Mutations in a minibinder against a four helix bundle protein

The target is a four helix bundle protein from the Patescibacteria group.

Target sequence: MTYYKKPFTPKKPVRTFRDLEIYQKTIECAVLIAKHIAPALVKLKYPYAEKLADRSLAVPLLVAEAHSLRFADFALGVGYLEKAMASANKMVVYLEHAKGLYGAKLDAGLVDDIIGRYVLSRTKMFHLEKSWKRFRAEYADEAKGKGKGGFTY

Starting binder sequence: MLTAEEKYERNYKKAREIVFRLRAQFYMTIEHEPTEEDKKALLEAMLKEIGYSDLEEIMRRAGVKSYAELTFRQYVDALLAALA

The predicted pose of the binder on its target:
Amino acid sequence: MTYYKKPFTPKKPVRTFRDLEIYQKTIECAVLIAKHIAPALVKLKYPYAEKLADRSLAVPLLVAEAHSLRFADFALGVGYLEKAMASANKMVVYLEHAKGLYGAKLDAGLVDDIIGRYVLSRTKMFHLEKSWKRFRAEYADEAKGKGKGGFTY
Amino acid sequence: MLTAEEKYERNYKKAREIVFRLRAQFYMTIEHEPTEEDKKALLEAMLKEIGYSDLEEIMRRAGVKSYAELTFRQYVDALLAALA
């Protein structure tokens, strides 16, 4: 299994949600689903094909919203990241359900690849949340110290 | 000409800004448990902003053997010492 991590490399002063692997991988999953999986499921009369496709795009949307709020409203930002993780799990459920119903009538290799990408992305979202909470806890302690006179002379 | 206290306050503000900004960049984008190499790269990026490169000296002064052991305060103190 290829490790999903790489060493920290500083970037331009402005960082965007597009730099996150969880965004890049899940938007790619949404595209693959819209191009290949959802149309096949519509032809097969899968009753949840539209919901599956809608949820696939919701994942990267929630990631982008979480990232946008990471400083302005930390609790809400974490909430969106947690909804992104839940949505990634829902995608696994939809894809396993569809695979169980239709088996060889779907591109099983592509479906399994997409499932793997959601599982990995959910793990990365968890680590990102843990990292956000770690930074926020340290920053909150510094803000309290600053208010009590960190460099009050 | 700056007094010793004014120079210290200027250096402290600079060190805190660098440490906060690069730690924010690091923690808000890292999608895995930080490795020793990740933490080393973070320190290198901070020191590079002030033209300092002696990581071994920084680690020796902090009294730690792992980059993961550096605290926020130790990063600030390291940059302050390098700016002095």

All structures and outcomes are computed rather than measured, with each effect taken from a comparison of the scores of predicted interfaces.

1. The starting binder, the first parent, receives F20Y and H32E. F20, in helix 1, lies against target F135 and Y139, and loop residue H32 against target K5. The variant is inferior by the score and is dropped. Y20 keeps both aromatic partners, while E32 forms a salt bridge with target K124 instead of contacting K5. These contacts do not explain the decline.

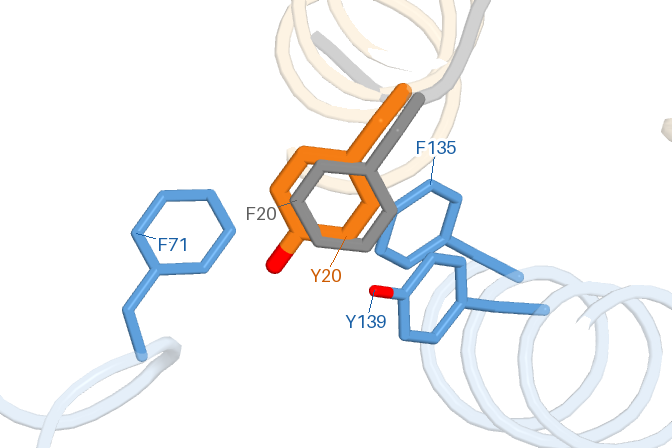
F20Y near target F71, F135 and Y139, with the parent overlaid on the new pose (old side chain gray, new orange, target residues blue). The close-ups each come from a single predicted structure, whose polar contacts are dashed; the text follows the consensus of the predictions, so the two can differ.

2. A24G and H32G remove the side chains of helix 1 residue A24, which meets target F71 and F135, and of H32, beside target K5. A much weaker binder is expected, and the parent stays. No reliable binding arrangement emerges. Glycine may cost both packing and backbone rigidity, though the two effects of mutation cannot be separated by site.

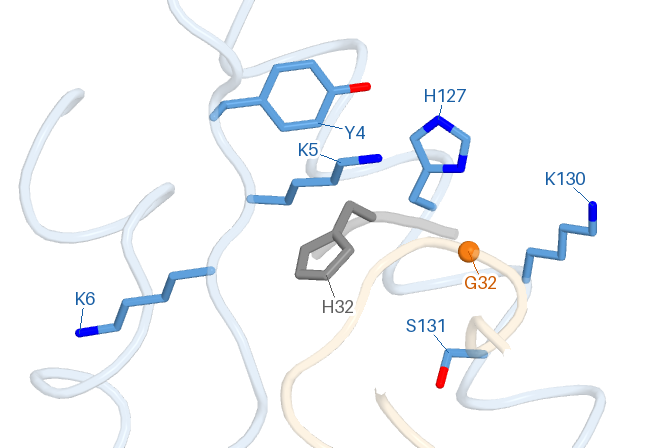
H32G overlaid on the parent's pose, near target K5, H127, K130 and S131.

3. T35V changes a loop residue that grazes target K5, and D38S a helix 2 residue that brushes target K6, P7 and F8. By the score the pair is far inferior, and it is discarded. The variant cannot be placed with confidence. Such marginal contacts hardly explain this; the two residues may instead stabilize the start of helix 2, as threonine and aspartate often do.

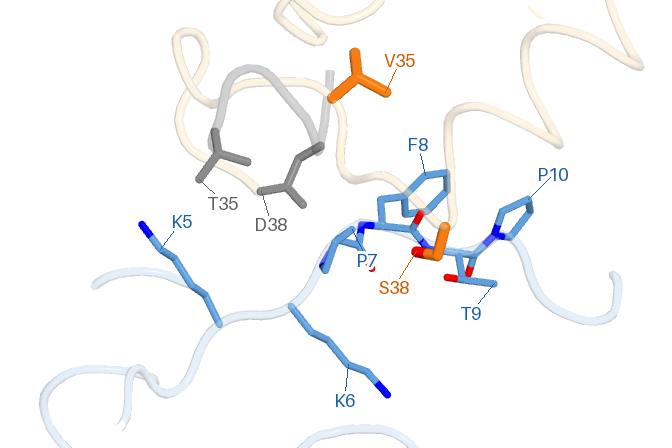
T35V and D38S overlaid on the parent's pose, along target residues K5 to P10.

4. This trial combines Y27E and F72V. Y27, in helix 1, rests against target R134 and F135 and hydrogen-bonds through its backbone to target S131; F72, in helix 4, contacts target E142. Predicted binding is much weaker, so neither mutation is kept. The binding mode is uncertain. Losing two aromatic rings probably removes packing that the smaller replacements cannot supply.

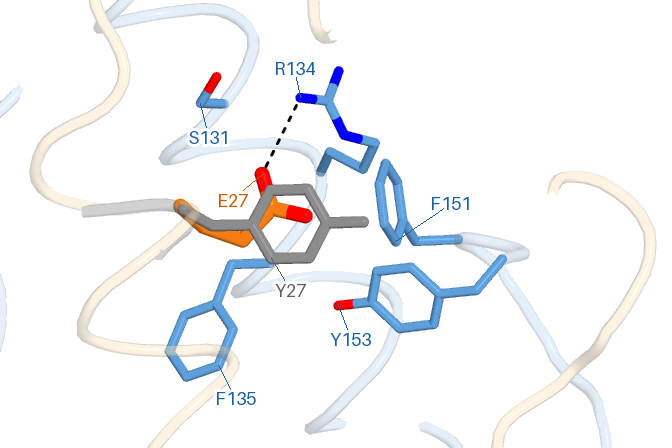
Y27E with target S131, R134, F135, F151 and Y153.

5. T29A accompanies H32F. T29, at the end of helix 1, hydrogen-bonds to target R15 and touches both it and target L20, while H32 adjoins target K5. The parent is far superior by the score and is retained. The variant finds no dependable pose. The lost hydroxyl or a more hydrophobic ring in the loop could be responsible.

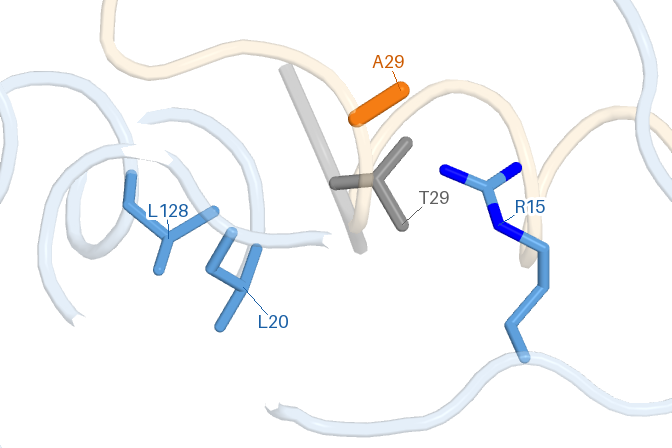
T29A overlaid on the parent's pose, near target R15, L20 and L128.

6. A24M and T35Y enlarge the alanine facing target F71 and F135 and the threonine that just reaches target K5. The variant is expected to be a weaker binder and is set aside. M24 meets the same phenylalanines, and Y35 leans on target K5. Methionine may crowd a space suited to alanine, although its effect is not isolated.

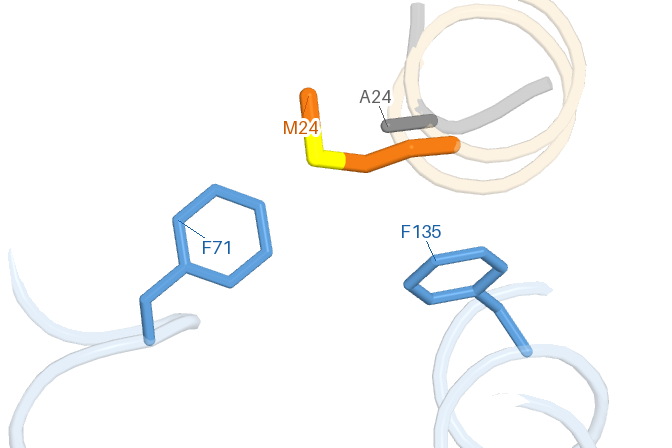
A24M with target F71 and F135.

7. V19A and M28F both lie in helix 1. V19 has no consistent target partner, whereas M28 sits among target R70, F71, W132 and F135, its backbone hydrogen-bonded to W132. The variant is superior by the score and becomes the parent. F28 preserves those contacts and adds target F74, and binder R16 gains target F151. A ring plausibly fills this aromatic pocket more completely, though A19, still without a partner, may contribute indirectly.

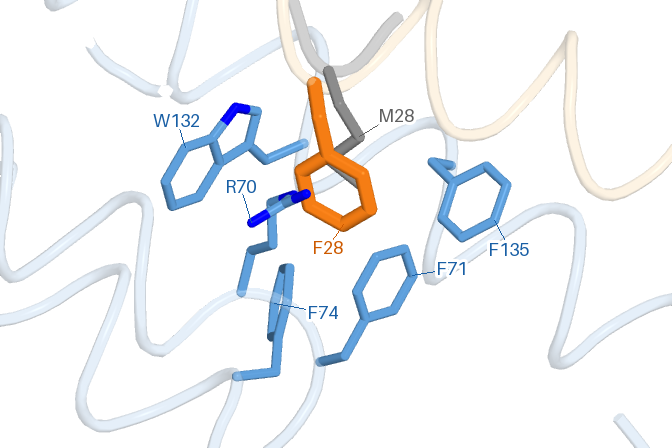
M28F among target R70, F71, F74, W132 and F135.

8. T29S trims a residue lying against target R15 and L20, and F72I replaces the ring next to target E142. A stronger binder is expected, and both mutations carry forward. S29 only skims target L20 and L128, I72 maintains the E142 contact, and binder Q25 loses its contact with target R15. The contacts offer no clear reason for the gain.

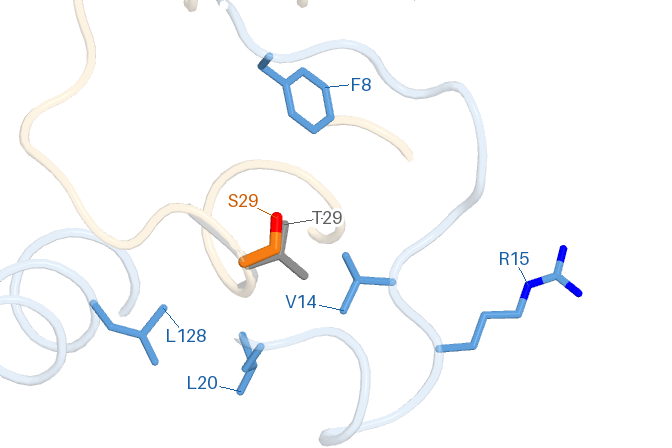
T29S with target F8, V14, R15, L20 and L128.

9. A24W is paired with D38M. In the parent, A24 abuts target F71 and F135, and D38 contacts target P7. The result is far inferior by the score and is not kept. Its placement on the target is unresolved. As with methionine in trial 6, bulk at position 24 may obstruct close approach, but losing D38 could also matter.

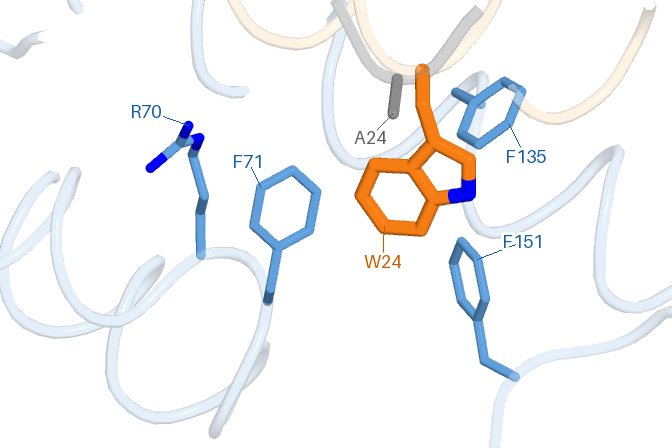
A24W with target R70, F71, F135 and F151.

10. F28E alters the residue enclosed by target R70, F71, F74, W132 and F135, and I30W a loop residue lightly touching target H127, L128 and S131. Binding is expected to be weaker, leaving the parent in place. E28 forms a salt bridge with target R70 and a hydrogen bond to W132 but loses F71 and F74, while the W30 backbone bonds to target S131. The binder shifts, separating its A24 from target F71 and F135 and its F26 from target F8. The new polar contacts apparently do not repay the lost hydrophobic packing.

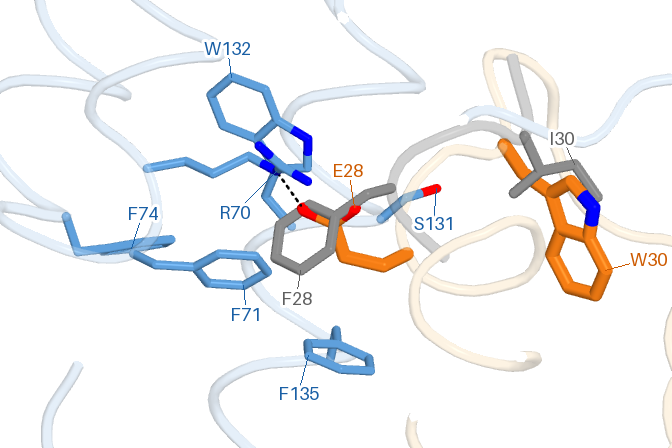
F28E and I30W with target R70, F71, F74, S131, W132 and F135.

11. R23F replaces a helix 1 arginine that lies on target F135 and forms a salt bridge with target E138. E44D shortens a helix 2 residue with no lasting target contact. The score rates this variant superior, making it the parent. F23 retains target F135 without the salt bridge, and the pose adjusts: binder Y8 reaches target F151, binder Y12 and Y27 hydrogen-bond to target E142 and R134, respectively, and binder E33 loses its bridge to R134. Aromatic packing at position 23 may seat helix 1 better, although E44D is not tested separately.

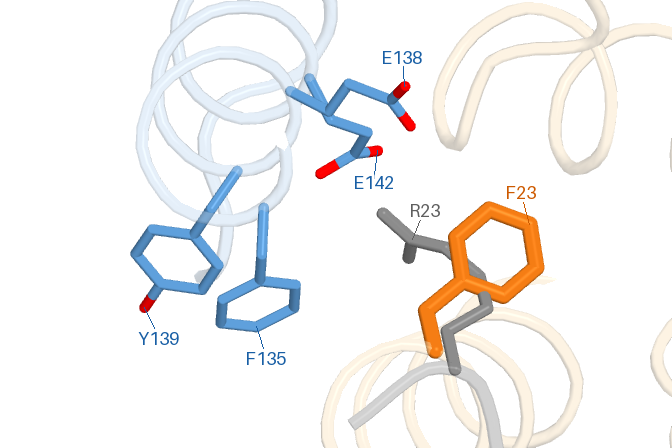
R23F with target F135, E138, Y139 and E142.

12. A24G and H32G are applied to the current parent, where A24 touches target F71 and F135 and H32 touches target K5. The variant is far inferior by the score and is dropped. In a shifted pose, G24 scarcely reaches the phenylalanines, G32 grazes target H127, and binder E33 loses its salt bridge with target K130. New contacts from binder Y12 and R16 seem insufficient to offset these losses.

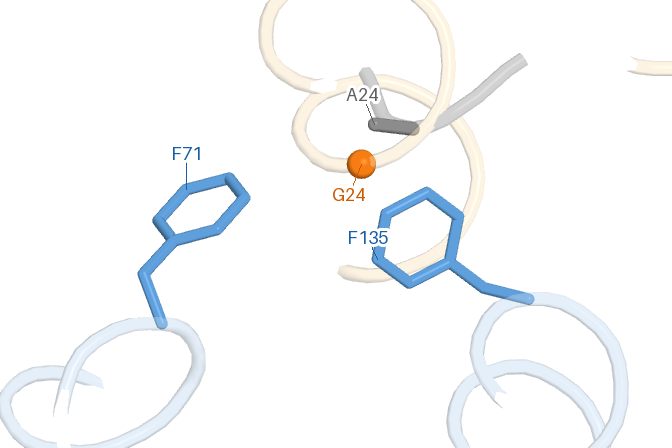
A24G with target F71 and F135.

13. A24G removes the methyl group facing target F71 and F135, while K39Q neutralizes a helix 2 lysine near the similarly charged target R134. Much weaker binding is predicted, and the parent stands. G24 keeps only faint contact with target F135, Q39 has no regular partner, and binder Y27 loses its backbone hydrogen bond to target S131. Any relief of repulsion appears outweighed by the glycine.

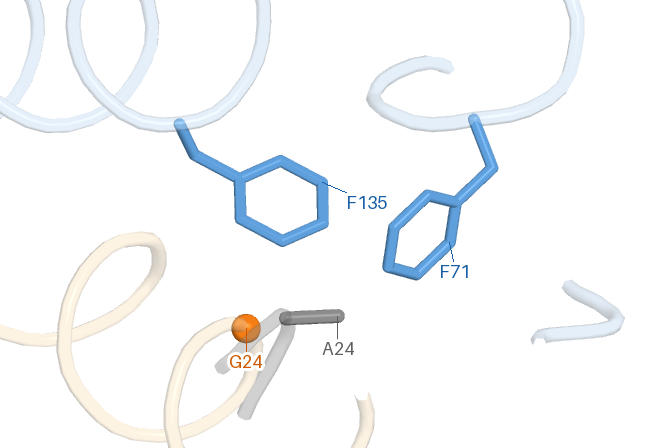
A24G beside target F71 and F135.

14. A24G, at the contact with target F71 and F135, is joined by Q74R, at a helix 4 position without a steady partner. By the score the combination is far inferior, and it is discarded. R74 remains unengaged, G24 merely brushes target F135, and binder F28 loses target F74. Removing the methyl group may unsettle the neighboring aromatic packing.

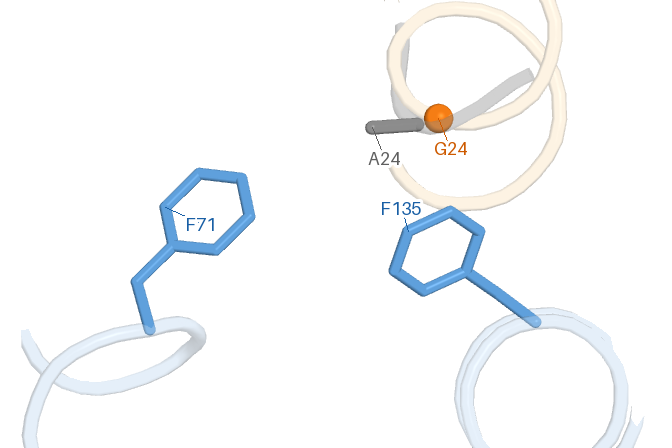
A24G and target residues F71 and F135.

15. A24G is combined with M59F. A24 adjoins target F71 and F135, whereas M59, in helix 3, makes no persistent target contact. The variant is expected to be a much weaker binder and is not adopted. F59 gains no partner, and G24 hardly meets target F135. Similar losses alongside different accompanying mutations point to A24G as the likely common cause.

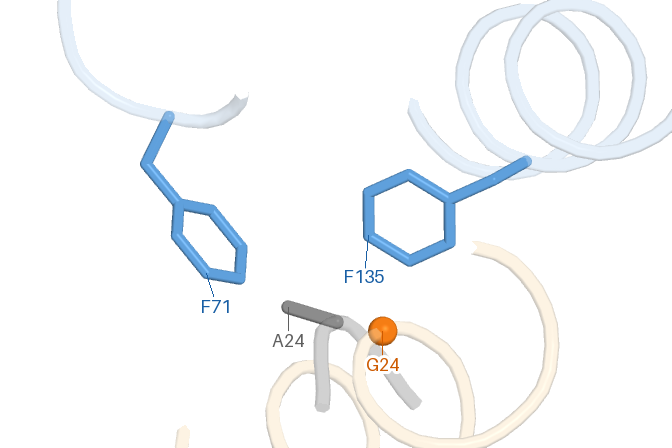
A24G near target F71 and F135.

16. A24G and F26Y change two helix 1 residues, the first against target F71 and F135, the second against target F8. The variant is inferior by the score, and the parent is kept. G24 again only grazes target F135, Y26 holds the F8 contact, and binder E33 gains packing and a hydrogen bond with target H127. The loss is smaller than in the other A24G trials, so F26Y may partly compensate.

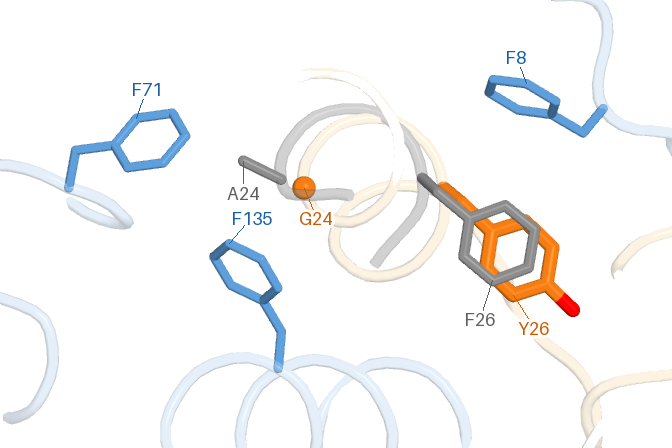
A24G and F26Y with target F8, F71 and F135.

The best design overall comes from trial 11 and carries V19A, R23F, M28F, T29S, E44D and F72I. It is far superior to the starting binder by the score, and its interface is predicted with confidence.

Final binder sequence: MLTAEEKYERNYKKAREIAFRLFAQFYFSIEHEPTEEDKKALLDAMLKEIGYSDLEEIMRRAGVKSYAELTIRQYVDALLAALA

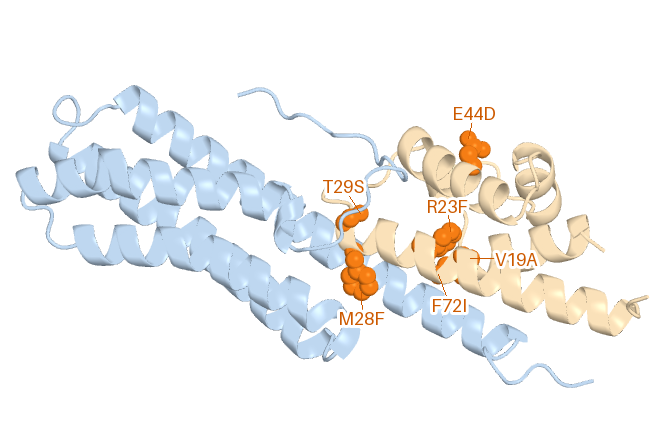
The final complex, with the target pale blue, the binder pale orange and side chains that differ from the start as orange spheres.

The predictions favor a binder whose helix 1 presents an aromatic face around target F135. Binder F20, F23, Y27 and F28 all contact that ring, and F28 also reaches target F71, F74 and W132. Among them, position 24 appears to need alanine, which likely provides contact without crowding. Binder F26 and L42 cover target F8, and the preferred design has serine at 29 and isoleucine at 72, adopted together. Around this core, binder E31 hydrogen-bonds to the backbone of target E21 and I22, while binder R16, E33 and R73 form salt bridges with target E142, K130 and D141, respectively; these four binder positions are untested.

The predictions disfavor glycine or bulky residues at binder position 24 and glutamate in place of the rings at 27 or 28. Every variant altering binder H32, T35 or D38 is also inferior, although paired mutations leave individual effects uncertain. Overall, preserving close hydrophobic packing appears more valuable here than adding salt bridges.